# Mutating an antibody Fv against bacterial methionine synthase

The starting design was an antibody Fv set against a mostly helical face of bacterial methionine synthase, with all three heavy-chain CDRs and two light-chain CDRs in contact. The structures were modeled rather than measured, so read every binding effect as a prediction.

Target: MKPVGKVIIGTVKGDLHDIGKNLVAMMLQGNGFEVVDLGVDVAPEKFIDSVKETGATVIALSALLTTTMPGMKQTIDALQAAGVRDNVKVMIGGAPVTQKFSDEIGADGYAPDAASAVDLAKVLVGIAA

Starting Fv: VH: QVQLQESGPGLVKPSETLSLTCTVSGFSVSLYAVHWVRQAPGKGLEWLGVIASRGLAAYNTPFTSRLTISVDTSKNQFSLKLSSVTAADTAVYYCARRGEGGFEHWGQGTLVTVSS VL: EIVLTQSPDFQSVTPKEKVTITCRASQSVDTSLHWYQQKPDQSPKLLIKHASTLESGIPSRFSGSGSGTDFTLTINSLEAEDAATYYCQQNLMYPVTFGQGTKLEIK

This is the structural model for those sequences.
Amino acid sequence: MKPVGKVIIGTVKGDLHDIGKNLVAMMLQGNGFEVVDLGVDVAPEKFIDSVKETGATVIALSALLTTTMPGMKQTIDALQAAGVRDNVKVMIGGAPVTQKFSDEIGADGYAPDAASAVDLAKVLVGIAA
Amino acid sequence: QVQLQESGPGLVKPSETLSLTCTVSGFSVSLYAVHWVRQAPGKGLEWLGVIASRGLAAYNTPFTSRLTISVDTSKNQFSLKLSSVTAADTAVYYCARRGEGGFEHWGQGTLVTVSS
Amino acid sequence: EIVLTQSPDFQSVTPKEKVTITCRASQSVDTSLHWYQQKPDQSPKLLIKHASTLESGIPSRFSGSGSGTDFTLTINSLEAEDAATYYCQQNLMYPVTFGQGTKLEIK
């Protein structure tokens, strides 16, 4: 059975919250995605290494503290510096995260909950065909 | 208390563009994806497409050249435009939002008739 | 595209009988198969999600089963209000697709 896509998910560096991330991971898995869950407190380098190792085309970033939200931009910037930004789509979520913040940091999309994350991930992997 | 409501013209002439809006309450259009589905009279349900955050859309293959789904965050509305319509596009048009699995929330639908 | 084929297209049934409707997918959809009820001039109403999970507020006489390619919707003791058209839907892969529908009428 071929998965509809592969998603790397993690909570950004300095943030230890995982309840919302785990729910998103479970919903993605239940909707045909292969999920690579990096856990919490994930440095940008680990996201980069995981993209290279797994070939995943979607990265989902979580943050639940306003003080750790900058880690999302740091991760996007690191992907660009490593030359892999164009290989992936980046979606973000978490209670303090907003669509405005998503636009400001150059994320490809924002999802407020697990059900919305599924729709967004399917659009991002380009399954139309 | 999620609610969706479709609106638009009841009649569109062949070759023109069908334009609809989906006005929502109980959630922000910037936060949630919305799907469009139509049903020709006496026929089954046909998925048209979806729009997600940042206005990212995916369309069913037969419609990729004629269909545009968009969002207006200032009006809390989704929009659908279908160009070059024919009688085959006569249908009830629905907007819908998924829950944990299927579409838990549907608008009441709006009938669009394509006729000279 | 994943084609969903329902059986039967139409069934006339007596109240209190057990009704079974099947849906066959052209390829596996795992459990991403959902069932809807639609009455005349109404929007579809979600009955069953993920093949077998009853949606909140739906009477327990409705049940769903299956995974992969073969799915069944069962109404254990049909009531007059259950006269409607029933659709299966997969959303594992885009495009989202629906079965052609099964119309139930009361004898």

Binder residues carry H: or L: for the heavy or light chain, and unprefixed residues belong to the target. Numbering is sequential along each chain.

H:Ala33, H:His35 and H:Arg98 gathered around Asp119. CDR-H1 and CDR-H2 lay along the loop containing Tyr110, with H:Arg54 forming a salt bridge to nearby Asp103. CDR-L3 hydrogen-bonded to Lys122 through its backbone, and CDR-L1 reached Met1. Each mutant was built on the running best, initially this design.

## L:Y94W

L:Tyr94, in CDR-L3, rested against Lys122 and Ile127. Computed against the starting design, tryptophan was strongly negative for binding. No reliable pose emerged, so poor accommodation of the larger ring is only a guess.

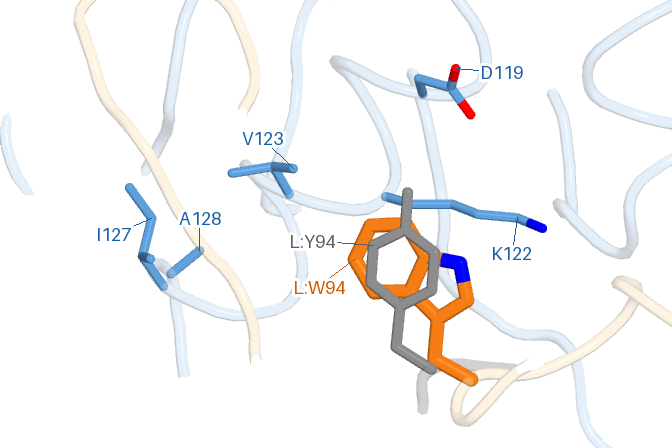
L:Y94W near Lys122 and Ile127, with the old side chain gray, the new one orange and target residues blue. Dashes in these pictures mark polar contacts in a single prediction; only those that persist from model to model count as bonds in the text.

## H:V50M + H:R98V + L:S28Y

H:Arg98, in CDR-H3, formed a salt bridge with Asp119 and a hydrogen bond with Asn31. H:Val50 grazed Val123, and L:Ser28 touched Met1. As far as predicted binding went, the combination was highly detrimental. The complex could not be modeled confidently. Losing the salt bridge is a plausible cause, though either enlarged side chain could have contributed.

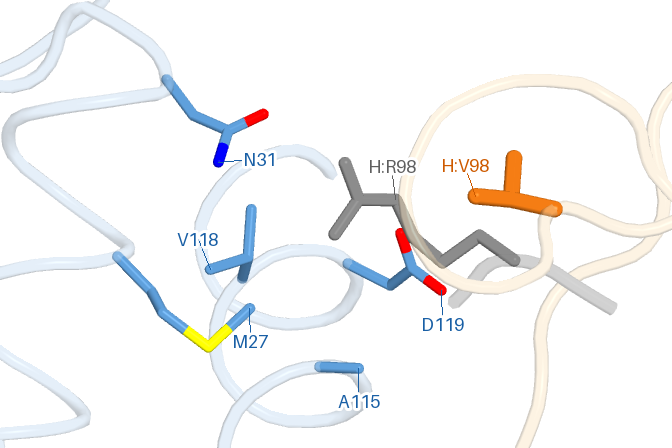
H:R98V with Asn31, Val118 and Asp119.

## L:S32N

L:Ser32, in CDR-L1, only just reached Gly30 and Asn31. Asparagine was predicted to leave the Fv binding more tightly, and it was carried forward. It hydrogen-bonded to the Gly30 backbone, while L:Leu92 gained contact with Met1. The longer polar side chain may have reached this helix end more easily.

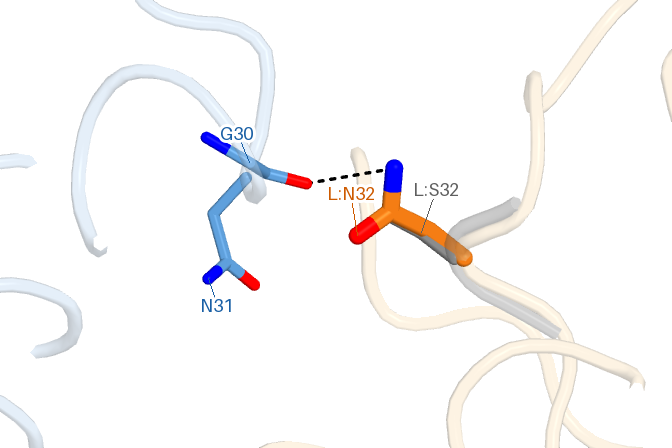
L:S32N beside Gly30 and Asn31.

## H:L31T + H:S53F + L:L92G

H:Leu31 lay against Tyr110 and Pro112, and H:Ser53 hydrogen-bonded to the Tyr110 backbone. L:Leu92 touched Met1 and Val4 while its backbone bonded to Lys122. Modeled affinity turned out much lower, with no dependable pose. Phenylalanine cannot make serine's side-chain hydrogen bond, and glycine may have loosened CDR-L3, but their effects could not be separated.

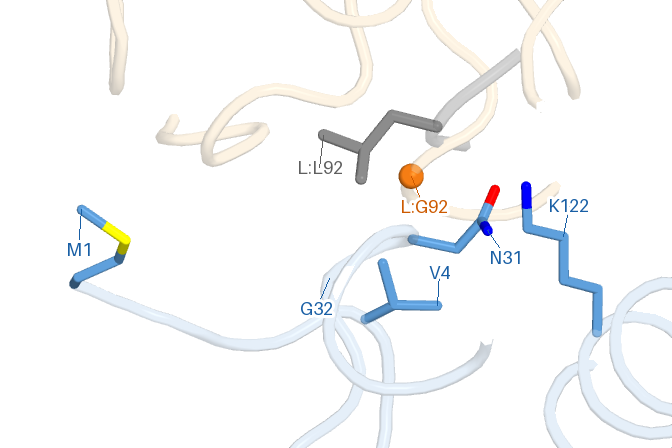
L:L92G with Met1, Val4 and Lys122.

## H:L31S

This mutant changed only H:Leu31, the CDR-H1 residue against Tyr110 and Pro112. In silico, its affinity improved greatly, and it became the running best. Serine kept both contacts. H:Ser53 gained a hydrogen bond to Gln99 and contact with Gly109, and H:His35 settled against Asp119, although H:Tyr32 lost its bond to Asp113. A smaller residue probably let the neighboring loops seat better.

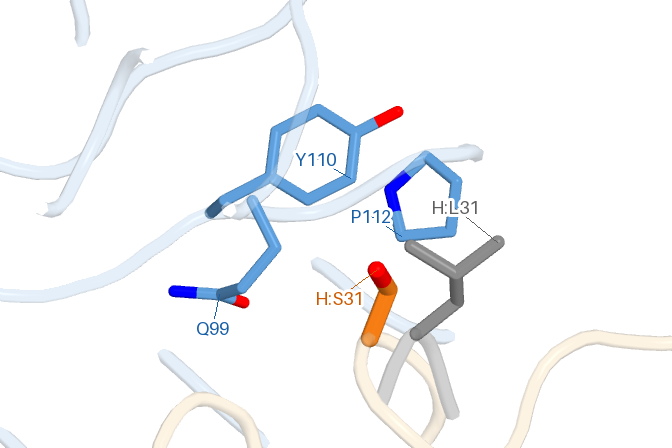
H:L31S with Gln99, Tyr110 and Pro112.

## L:Y94W with L:Asn32 and H:Ser31 in place

L:Tyr94 now hydrogen-bonded to Asp119 and leaned on Lys122 and Val123. Computed against the running best, tryptophan was negative for binding. It touched all three residues but made no hydrogen bond, suggesting that extra aromatic surface was a poor trade for the tyrosine hydroxyl.

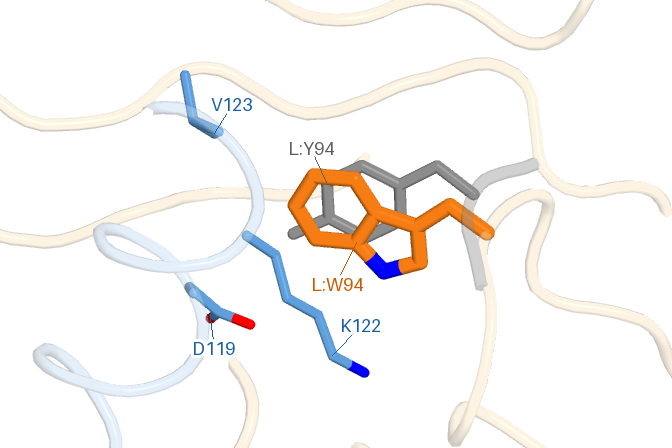
L:Y94W among Asp119, Lys122 and Val123.

## H:S31V + L:V29K + L:N91D

H:Ser31 contacted Tyr110 and Pro112, L:Val29 skimmed Met1, and the L:Asn91 backbone bonded to Lys122. For predicted binding, this set was very harmful. All three positions kept their contacts and valine added Gln99, but H:His35, H:Ser53 and L:Asp30 lost packing. Renewed bulk at H:31 may have unseated the heavy-chain loops, though the two new charges could also have mattered.

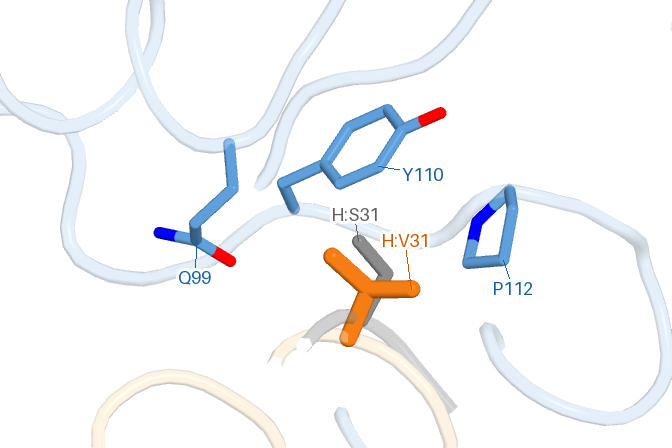
H:S31V beside Gln99, Tyr110 and Pro112.

## H:Y32R + H:R97L + L:Y94N

H:Tyr32 sat on Pro112, H:Arg97 formed a salt bridge with Asp113, and L:Tyr94 engaged Asp119, Lys122 and Val123. These mutations were predicted to leave the Fv binding far less tightly. No convincing pose was found. Removing two aromatic rings and a charge pair together probably cost too much of the interface.

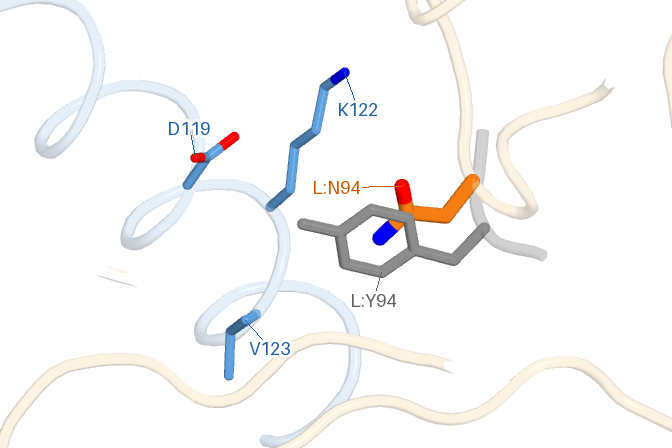
L:Y94N with Asp119, Lys122 and Val123.

## H:H35A + H:S53N + L:S28D

H:His35 hydrogen-bonded to Asp119, H:Ser53 bonded to Gln99 and the Tyr110 backbone, and L:Ser28 brushed Met1. Computed affinity came out much lower. H:Asn53 preserved both bonds and L:Asp28 rested on Met1, but H:Ala35 made no lasting contact and H:Arg98 lost its bond to Asn31. Taking a partner away from Asp119 was the likeliest cause, though it was not isolated.

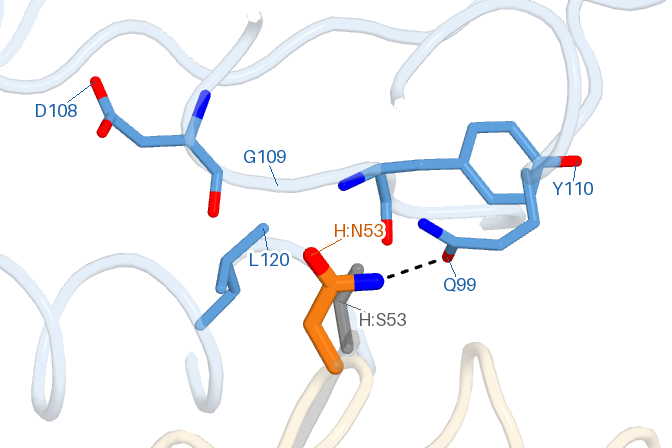
H:S53N with Gln99, Gly109, Tyr110 and Leu120.

## H:H35Y

H:His35, at the end of CDR-H1, both touched and hydrogen-bonded to Asp119. In silico, the tyrosine mutant was on par with the running best, so histidine stayed. Tyrosine kept both interactions, while H:Arg98 traded its Asn31 bond for one to the Ala115 backbone. Either hydrogen-bonding ring seemed able to serve Asp119.

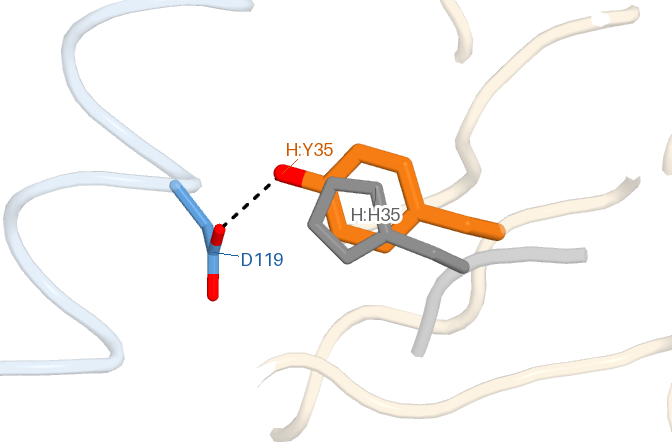
H:H35Y next to Asp119.

## L:D30G + L:N32S + L:L92F

L:Asp30 touched Met1, and L:Asn32 now only grazed Gly30, Asn31 and Gly32. L:Leu92 contacted Met1 and Val4, with a backbone bond to Lys122. The computed effect on binding was strongly negative. L:Ser32 bonded to the Gly30 backbone, but glycine lost Met1, and phenylalanine lay against Val4, Asn31 and Gly32 without the Lys122 bond. A poorer hold on Met1 and Lys122 may explain the drop.

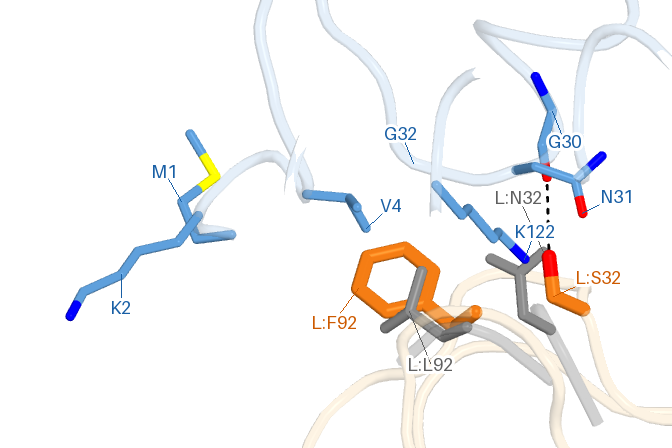
L:L92F + L:N32S with Met1, Val4, Gly30, Asn31 and Lys122.

## H:A33F

H:Ala33, in CDR-H1, sat directly against Asp119. As far as modeled binding went, phenylalanine was severely detrimental. The Fv could not be placed with confidence, and a space suited to a methyl group probably had no room for a ring.

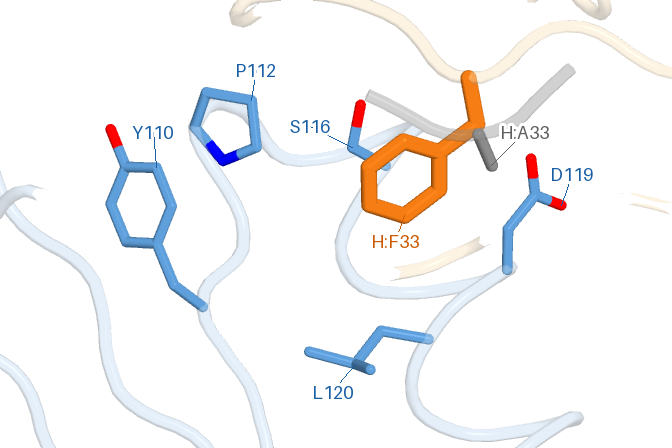
H:A33F near Ser116, Asp119 and Leu120.

## L:N32S

L:Asn32, in light contact with Gly30, Asn31 and Gly32, was returned to serine on its own. The prediction had the Fv binding less tightly. Serine still grazed Gly30 and Asn31. This matched the earlier preference for asparagine, but the contacts explain little, since each residue made the Gly30 hydrogen bond in some models and not in others.

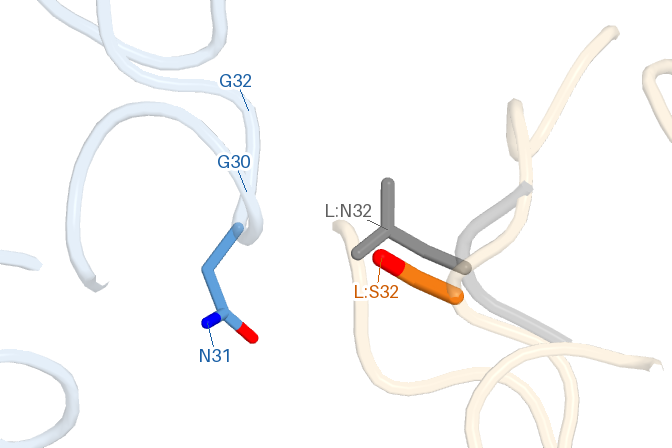
L:N32S beside Gly30, Asn31 and Gly32.

## H:S30Q

H:Ser30, in CDR-H1, scarcely reached Gln99. Predicted affinity with glutamine turned out essentially unchanged, and serine was retained. The longer side chain did lie against Gln99, but a flexible polar contact at the rim was probably worth little.

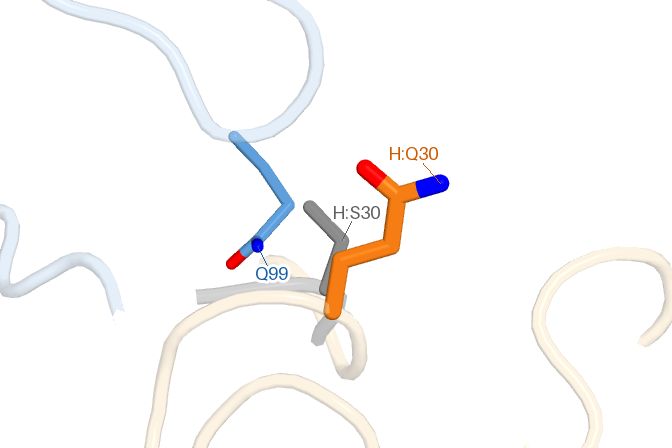
H:S30Q next to Gln99.

## H:R98S

H:Arg98 paired with Asp119, bonded to Asn31 and ran along Ala115 and Val118, close to the like charge of Lys122. In silico, the serine mutant's affinity declined sharply. Serine kept only a hydrogen bond to Asp119, and L:Leu92 lost its backbone bond to Lys122. Arginine's charge and reach apparently outweighed any repulsion from the lysine.

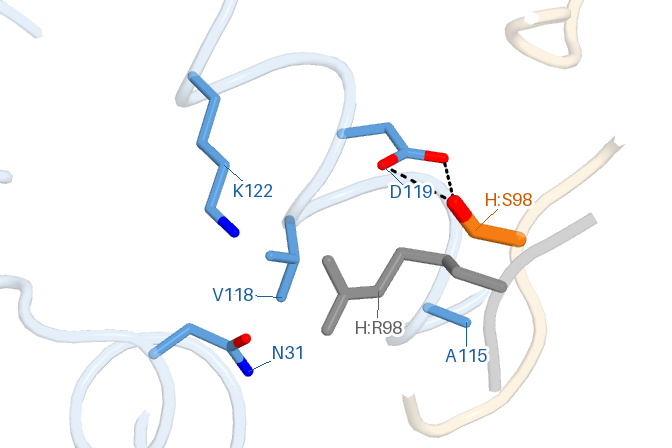
H:R98S with Asn31, Ala115, Val118, Asp119 and Lys122.

## H:A57S + L:S28D + L:M93L

All three original residues made glancing contacts: H:Ala57 with Val123, L:Ser28 with Met1, and L:Met93 with Val4 and Lys122. Computed against the running best, the trio was positive for binding, and it was carried forward.

L:Asp28 now rested on Met1 and L:Leu93 on Val4, while H:Ser57 remained marginal. H:Ala33 gained contact with Ser116, and H:Val50 and H:Ala52 with Asp119, although H:Ser31 and H:Ser53 lost some packing. A closer fit along the helix and at the target's N-terminus may have helped, but no single mutation can take the credit.

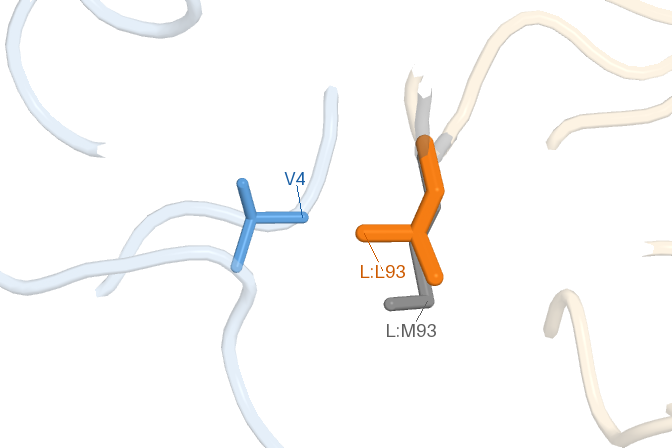
L:M93L beside Val4.

## L:N91D

L:Asn91, in CDR-L3, hydrogen-bonded to Lys122 through its backbone. For predicted binding, aspartate was detrimental, so asparagine stayed. The backbone bond survived, but no salt bridge formed, and the recently gained heavy-chain contacts with Ser116 and Asp119 disappeared. The added charge may have shifted how the Fv sat.

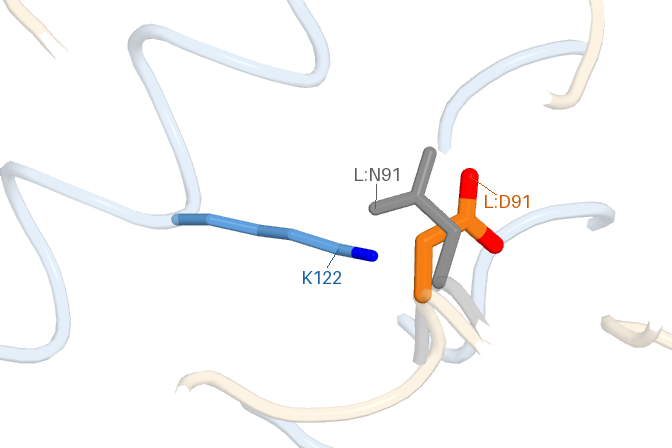
L:N91D next to Lys122.

## The overall best and what this target wants

The best design carried H:L31S + H:A57S + L:S28D + L:S32N + L:M93L. It had a confidently modeled interface and was predicted to bind far better than the start.

Final Fv: VH: QVQLQESGPGLVKPSETLSLTCTVSGFSVSSYAVHWVRQAPGKGLEWLGVIASRGLSAYNTPFTSRLTISVDTSKNQFSLKLSSVTAADTAVYYCARRGEGGFEHWGQGTLVTVSS VL: EIVLTQSPDFQSVTPKEKVTITCRASQDVDTNLHWYQQKPDQSPKLLIKHASTLESGIPSRFSGSGSGTDFTLTINSLEAEDAATYYCQQNLLYPVTFGQGTKLEIK

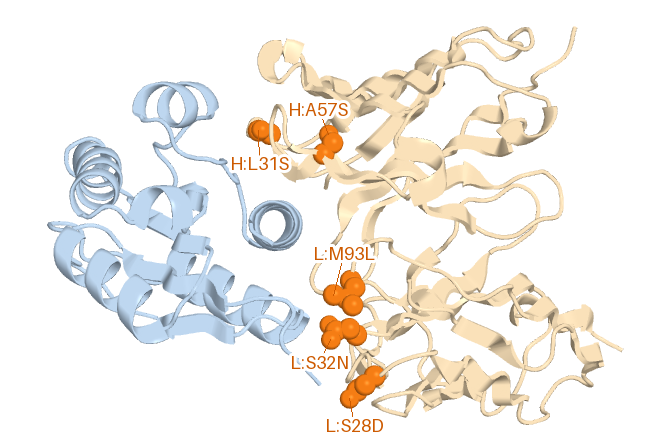
The final complex, with the target pale blue, the binder pale orange and side chains that differ from the start as orange spheres.

The predictions favor a binder that surrounds Asp119 with a long, positive arginine at H:98, a hydrogen-bonding ring at H:35 (histidine or tyrosine), tyrosine at L:94 and a small alanine at H:33. Beside this core, the CDR-L3 backbone holds Lys122. The best model also retains salt bridges from H:Arg97 to Asp113 and from H:Arg54 to Asp103, although neither was tested alone.

Around the edges, the models prefer a small serine at H:31 against Tyr110, and asparagine at L:32 near Gly30. They also support a small polar residue at H:53, leucines at L:92 and L:93 against Val4, and aspartates at L:28 and L:30 near Met1, but that evidence comes only from combined mutations.

The predictions argue against bulk at H:33 or H:31, tryptophan at L:94, shortening H:Arg98, and an acidic residue at L:91, however inviting the nearby lysine looks.